Side-chain replacements in a nanobody directed at a lipocalin-like protein

The target is the lipocalin-like protein of Larkinella arboricola: MRDIDFINRQYEVSYNIDSTKGMDSARIAGLLNAKTVLNFLEGGQGTVHTQWGMVSKDSSFNWKLQEDQLVINDQSYTVEKLFKGYKLKSDAEMLIFRQQP

The starting nanobody, numbered sequentially like the target, is: QVQLQESGGGLVQPGGSLRLSCAASGDTYLILTMGWYRQSPGKQRELVATITRRGNPNHVYSVKGRFTISRENAKNAWYLQMNSLKPEDTGVYYCHARLYYFLTSWGQGTQVTVSS

Modelled complex:
């Protein structure tokens, strides 16, 4: 797993339902209805676009690869390659990155 | 939306103790990781400690053994117990939350001054 595998690529983020354990169904549906897209850039930088219907927010993040882990804003994830994306796991959550066209 | 409010800062002599509190309100179910940062005079804001939803704490080397982060899930609150305080610990302490959607929330900060 190398920096070039991420640079200039975009991923839509999906949350695994188990990572939302302890939430009611309305809150889970809220999480699933938001669209979050990460854009990985050179120099360990990235941007996030999150959209809830007609409302959206842009923000930024830092990232690096360290050993076999992807670190985003001080959070380490173990990474498993999928067909067109990655499965990321931490002690706080589990995510699916789905590669965008 | 998640709002954070710190309390517990103040003036203390070297070797003393303080306990900082952070209360979260709003959509607190969005919180994944809770934490504390500080900004000392003339320096950049730096991480001090974090604790996850599962209760796993992490402290930076400079505060290990002196500071302890803890949380109270039922109250949507987390705490920083600061013991054996040194003048170098002086600064503004910010509570911090990492949220779903790669969002963050910050408190406004509370001053901690360690002076003889």
């Amino acid at each position: 797993m190398r920096d070039i595998d991420f640079i200039n690529r975009q991923y839509e983020v999906s949350y695994n339902i188990d990572s939302t354990k302890g939430m009611d169904s309305a809150r889970i549906a809220g999480l699933l209805n938001a669209k979050t897209v990460l854009n990985f850039l050179e120099g360990g930088q990235g941007t996030v676009h999150t959209q809830w219907g007609m409302v959206s927010k842009d923000s930024s993040f830092n990232w690096k690869l360290q050993e076999d882990q992807l670190v985003i804003n001080d959070q380490s994830y173990t990474v498993e390659k999928l067909f067109k994306g990655y499965k990321l796991k931490s002690d706080a959550e589990m995510l699916i990155f789905r590669q965008q066209p | 939306q998640v709002q954070l409010q710190e309390s517990g800062g103040g003036l203390v002599q070297p070797g003393g103790s303080l306990r900082l509190s952070c209360a979260a309100s709003g959509d607190t179910y969005l919180i994944l990781t809770m934490g504390w940062y500080r900004q000392s005079p003339g320096k950049q804001r730096e991480l001090v400690a974090t604790i996850t939803r599962r209760g796993n704490p992490n402290h930076v080397y400079s505060v290990k053994g002196r500071f302890t982060i803890s949380r109270e899930n039922a109250k949507n609150a987390w705490y920083l117990q600061m013991n054996s305080l040194k003048p170098e610990d002086t600064g503004v302490y910010y509570c911090h939350a990492r949220l779903y959607y790669f969002l963050t929330s910050w408190g406004q900060g509370t001053q901690v001054t360690v002076s003889s």

All structures and binding effects described here are computational predictions, not experimental measurements.

The predicted effect of Y101D on binding is severely detrimental. In the starting binder, this CDR3 tyrosine lies against target Y15, L31, A34, T50 and W52 and forms several hydrogen bonds. With aspartate, no reliable pose emerges, probably because a short, charged side chain cannot fill this largely nonpolar site. The starting sequence remains the working design.

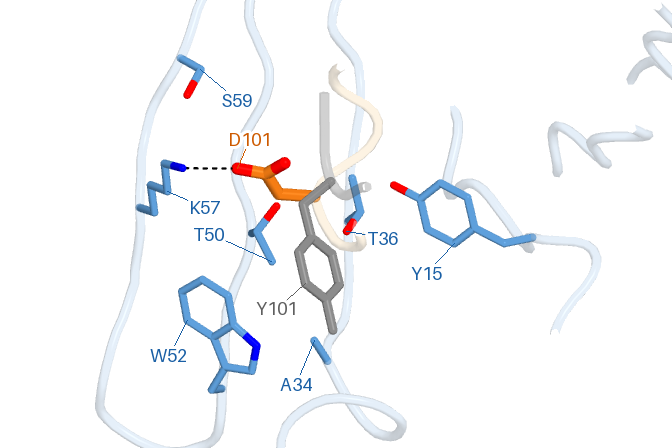
Y101D near target Y15, T50 and W52, with the old side chain gray, the new one orange and target residues blue. Dashes in these pictures mark polar contacts in a single prediction; the description keeps to bonds found in a majority of the models.

The next trial examines R98N, which enhances predicted binding. The CDR3 arginine hydrogen-bonds to target Q75 and forms a salt bridge with E93, whereas asparagine bonds to the backbone of target N73. A compact polar group may suit this position better than a long, flexible cation. R98N enters the working design.

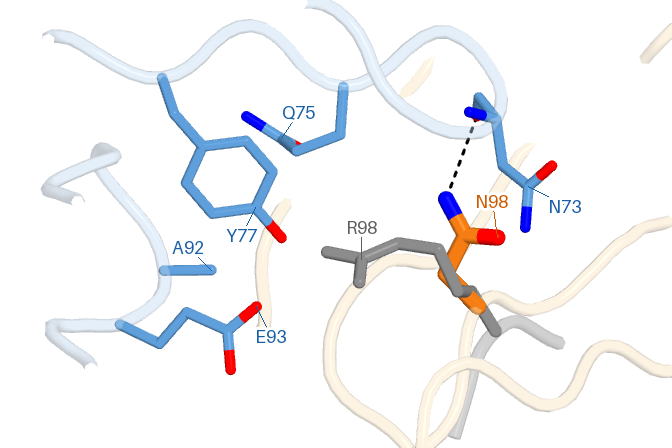
R98N with target N73, Q75 and E93.

Y100F+Y101F is expected to make the binder hold the target less well. Both CDR3 rings stay packed, F100 even adding target M23, but position 101 loses its hydrogen bond to target W52. The missing hydroxyls may matter, although their contributions cannot be separated. Both tyrosines are retained.

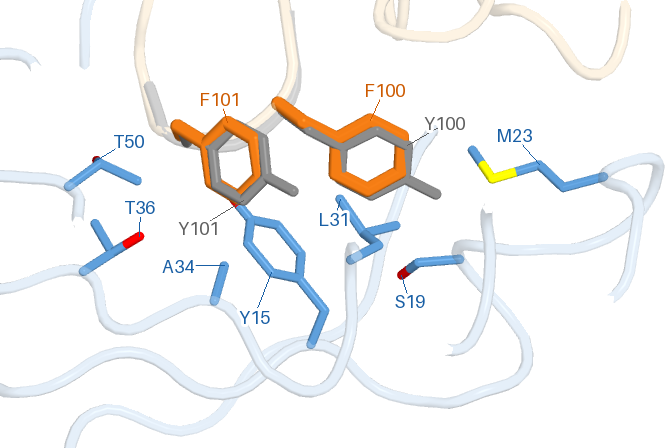
Y100F+Y101F with target Y15, M23, L31 and T50.

The modelled effect of L30G+N56D is strongly unfavorable. Binder L30 in CDR1 only grazes target L31, and glycine makes no stable contact. In CDR2, N56 rests against target D91, so aspartate brings two negative charges together. Repulsion is a plausible cause, though glycine could also loosen CDR1. Neither replacement is kept.

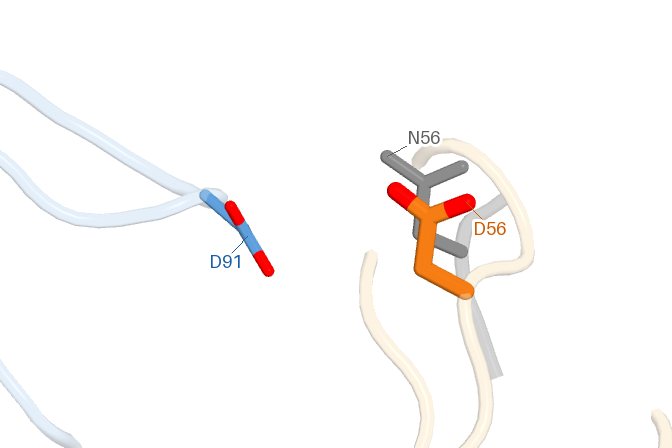
N56D beside target D91.

With L103E, predicted binding is enhanced. The CDR3 leucine lies against target K57; glutamate preserves that packing and adds a salt bridge. It appears to complement both the hydrocarbon stem and the charged tip of the lysine, and it joins the working design.

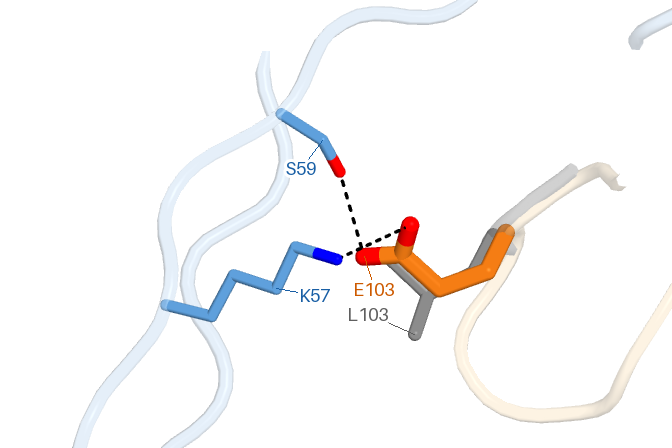
L103E with target K57 and S59.

L32R makes the binder a weaker partner in the prediction. The CDR1 leucine lightly brushes target A92 and E93, while arginine reaches target Y15 and forms a salt bridge with E93. However, the pose shifts, and hydrogen bonds to target D74, Q75 and D91 disappear. Accommodating the longer side chain seems to cost more than the new contacts return, so leucine stays.

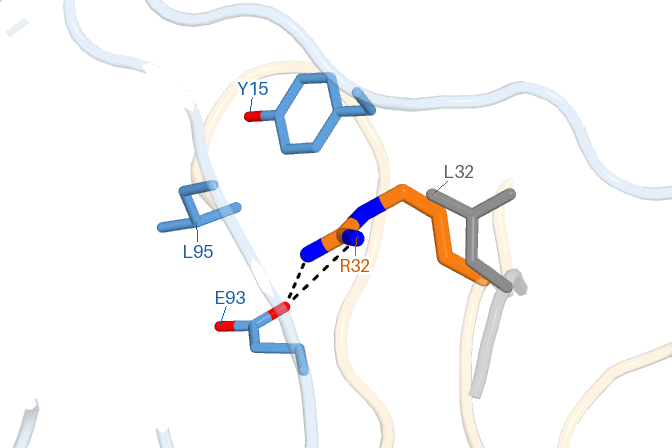
L32R with target Y15, E93 and L95, the old binder laid onto the new pose.

The computed effect of Y29I+T104Y is highly detrimental. Isoleucine in CDR1 keeps the tyrosine's contact with target R27 but loses M23. In CDR3, the larger Y104 only skims target S60 and N73, adding little to the threonine's slight contact with N73. Binder Y101 also loses its bond to target W52. Either replacement could be responsible, and both are discarded.

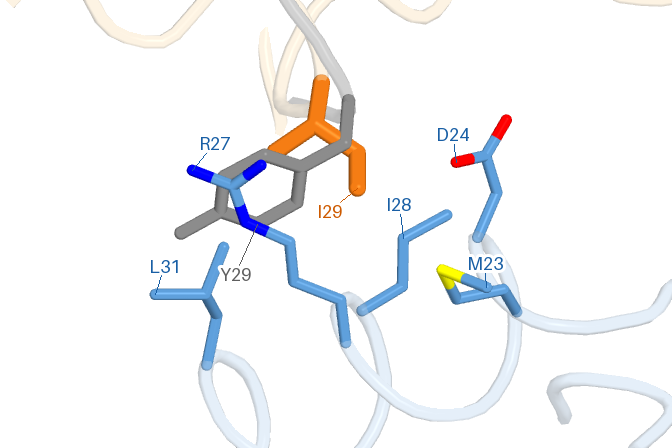
Y29I with target M23 and R27.

Y100I is examined next, and it greatly diminishes predicted binding. Tyrosine covers target Y15, I17 and L31, whereas isoleucine reaches only Y15 and L31. Hydrogen bonds from binder N56 to target D91 and from binder Y101 to target W52 are also lost. Hydrophobicity alone appears insufficient, and the broad ring may help position its neighbor. The working design is unchanged.

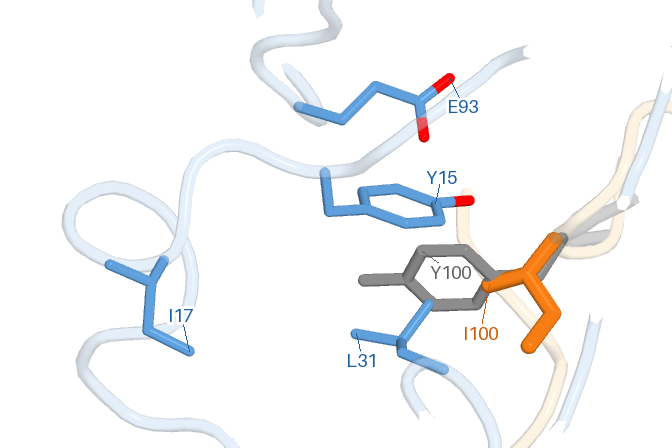
Y100I with target Y15, I17 and L31.

T33V+R54G is predicted to make the binder engage the target better. In CDR1, valine trades threonine's hydrogen bond to target Q75 for packing on the same residue. In CDR2, glycine gives up arginine's salt bridge to target D18 and its contacts with D91, which binder T52 and N56 also stop hydrogen-bonding to. These contact changes, mostly losses, do not explain the gain. The pair is carried forward, with neither credited individually.

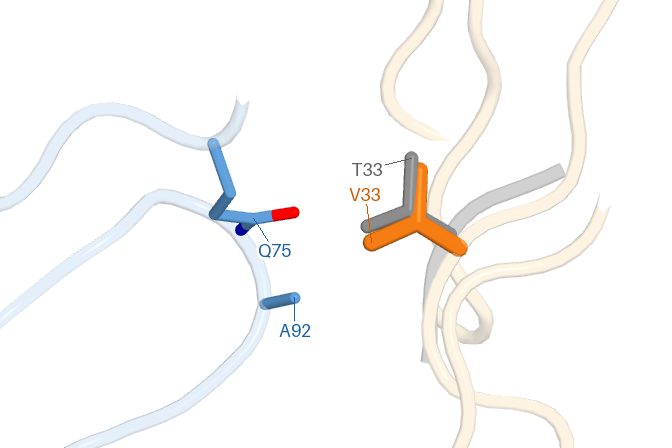
T33V with target Q75 and A92.

The effect of Y29V+F102P on modelled binding is severely adverse. Beforehand, binder Y29 lies against target R27, while F102 in CDR3 sits among target V13, L38, I72, L95 and F97 and hydrogen-bonds through its backbone to N73. Afterwards, no credible pose is found. Proline lacks both the aromatic bulk and the backbone NH, making it the likelier cause, though valine may contribute. The pair is rejected.

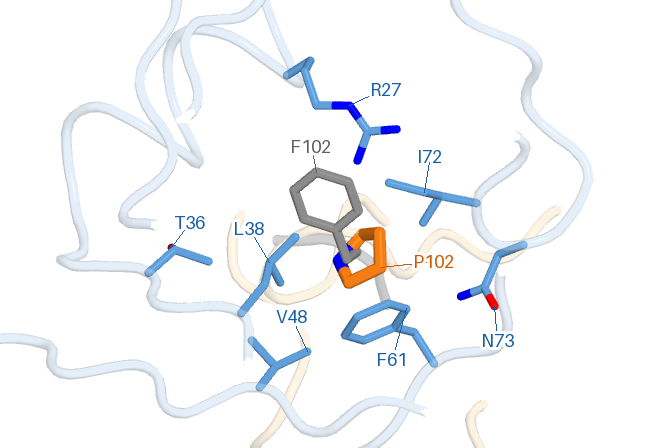
F102P with target L38, I72 and N73.

Under R53H+Y100G, predicted binding is sharply diminished. Binder R53 in CDR2 has only marginal contact with target K21 and M23, whereas Y100 packs against target Y15 and L31. The variant has no dependable pose. Loss of the ring is a likely cause, given Y100I, but an effect of histidine cannot be excluded. Neither is adopted.

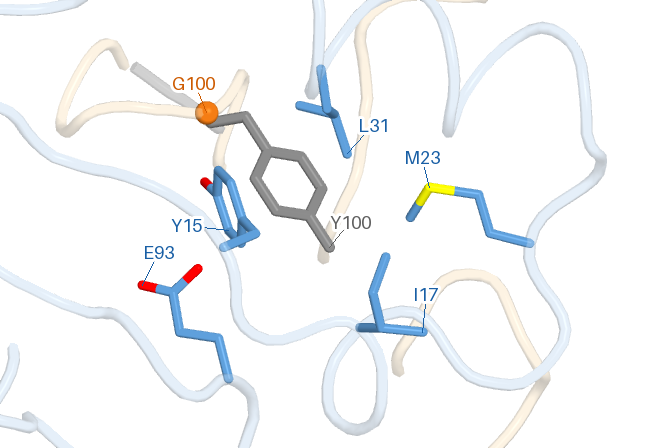
Y100G with target Y15, I17 and L31.

L32D is expected to make the binder attach far more weakly. Leucine, which in the working design now rests against target A92 and E93, gives way to a carboxylate close to that of E93, where repulsion is likely. Since arginine also fares poorly, this position seems to prefer an uncharged side chain of moderate size. Leucine is retained.

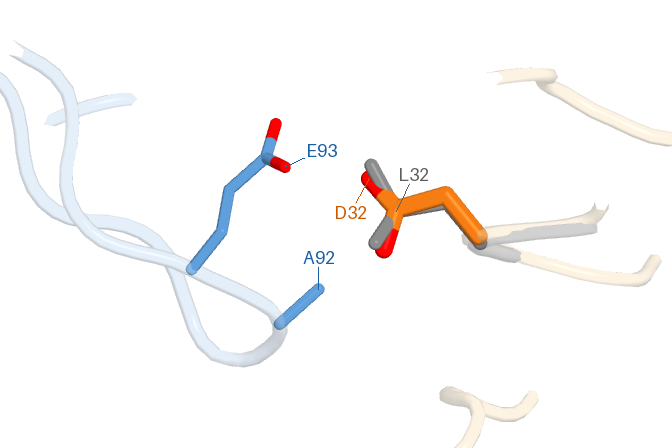
L32D with target A92 and E93.

The predicted effect of T52A is approximately neutral. Threonine and alanine at this CDR2 position both lie against target D91 and A92, suggesting that a small side chain suffices and the hydroxyl adds little. The working design keeps threonine.

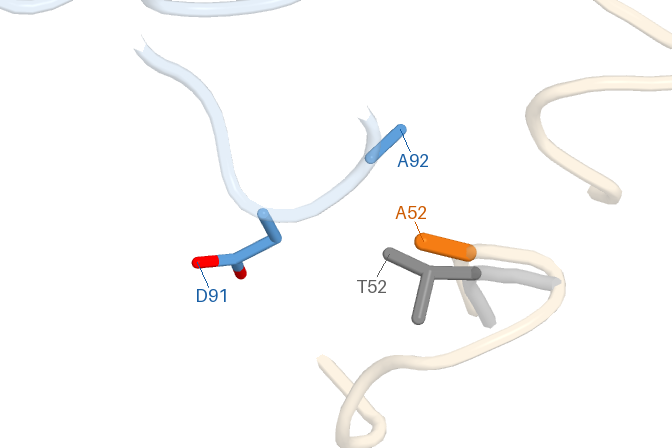
T52A with target D91 and A92.

Y29W+P57T is considered next, and computed binding is enhanced by it. Tyrosine at this stage contacts only target R27, whereas tryptophan spans both M23 and R27. Binder position 57 in CDR2 makes no lasting contact as either proline or threonine, although nearby N56 gains a bond to the backbone of target D91. The larger ring offers a reasonable explanation, but a change in loop conformation could also contribute. Both replacements enter the working design.

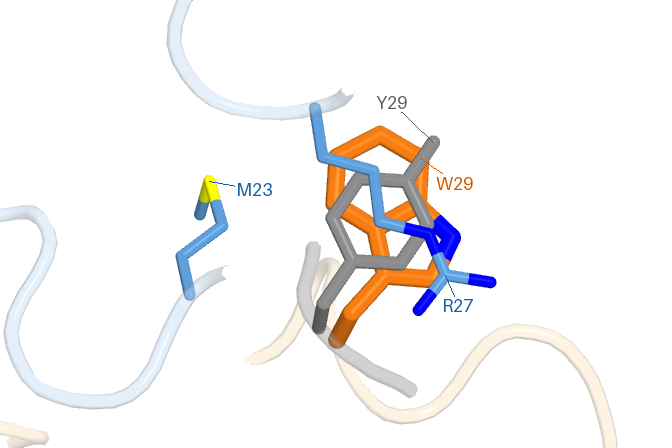
Y29W with target M23 and R27.

Y101H makes the binder bind less well in the model. Histidine preserves the backbone bond to target Y15 and the packing on T50, and adds a hydrogen bond to T36. It loses tyrosine's contacts with target L31 and W52, including the hydrogen bond to the latter. Together with the aspartate and phenylalanine variants, this suggests that the site prefers a large ring bearing a hydroxyl. Tyrosine stays.

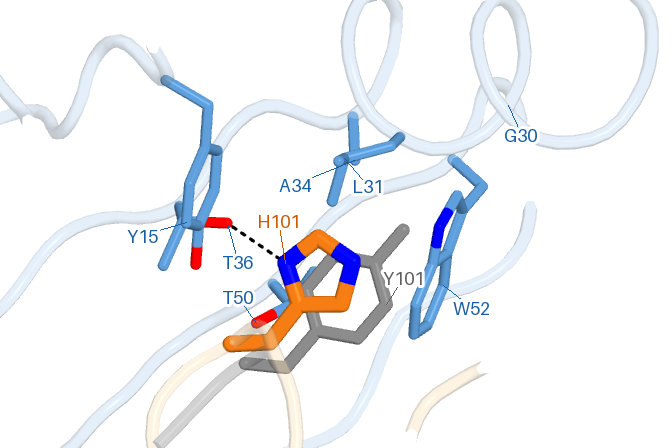
Y101H with target Y15, L31, T36, T50 and W52.

The effect of Y100H on predicted binding is detrimental. Tyrosine now packs against target Y15, M23 and L31 and hydrogen-bonds to the backbone of S19, while histidine retains only L31. The smaller, more polar ring apparently cannot span this surface, and the replacement is not kept.

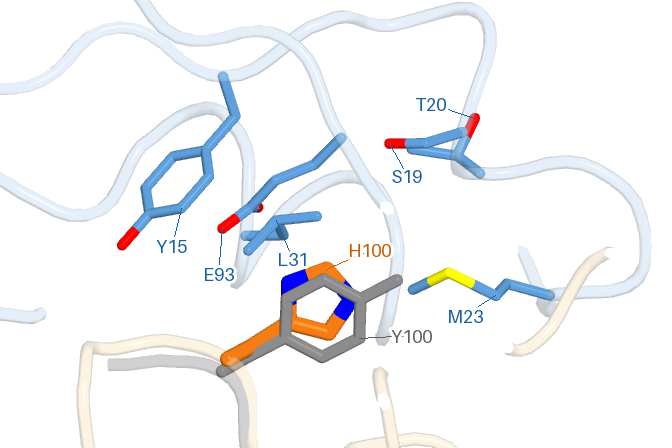
Y100H with target Y15, S19, M23 and L31.

The best design overall carries Y29W+T33V+R54G+P57T+R98N+L103E. It has a confidently modelled interface and is predicted to bind far better than the starting nanobody.

Its sequence is: QVQLQESGGGLVQPGGSLRLSCAASGDTWLILVMGWYRQSPGKQRELVATITRGGNTNHVYSVKGRFTISRENAKNAWYLQMNSLKPEDTGVYYCHANLYYFETSWGQGTQVTVSS

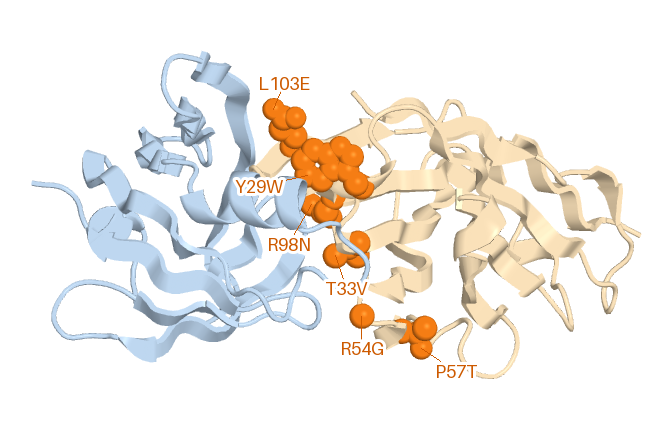
The final complex, with the target pale blue, the binder pale orange and side chains that differ from the start as orange spheres.

For this target, the predictions favor an interface carried by three consecutive aromatic residues in CDR3. Binder Y100 covers target Y15, M23 and L31; Y101 lies against target L31, T50 and W52, hydrogen-bonding to W52; and F102 occupies the nonpolar site formed by target V13, L38, V48, I72 and L95. Tyrosine outperforms every alternative tried at 100 and 101, while the case for phenylalanine at 102 rests on its contacts and one paired trial.

Around this core, the models favor asparagine at binder position 98, bonded to the backbone of target N73, and glutamate at 103, paired with target K57. A large aromatic at binder position 29 appears to suit target M23 and R27, though it is only varied alongside other replacements. Near target D91, A92 and E93, the predictions support leucine at binder position 32, a small residue at 52 and probably a neutral one at 56. They argue against shrinking the CDR3 rings, placing acids beside target D91 or E93, and adding a salt bridge at the expense of the surrounding fit.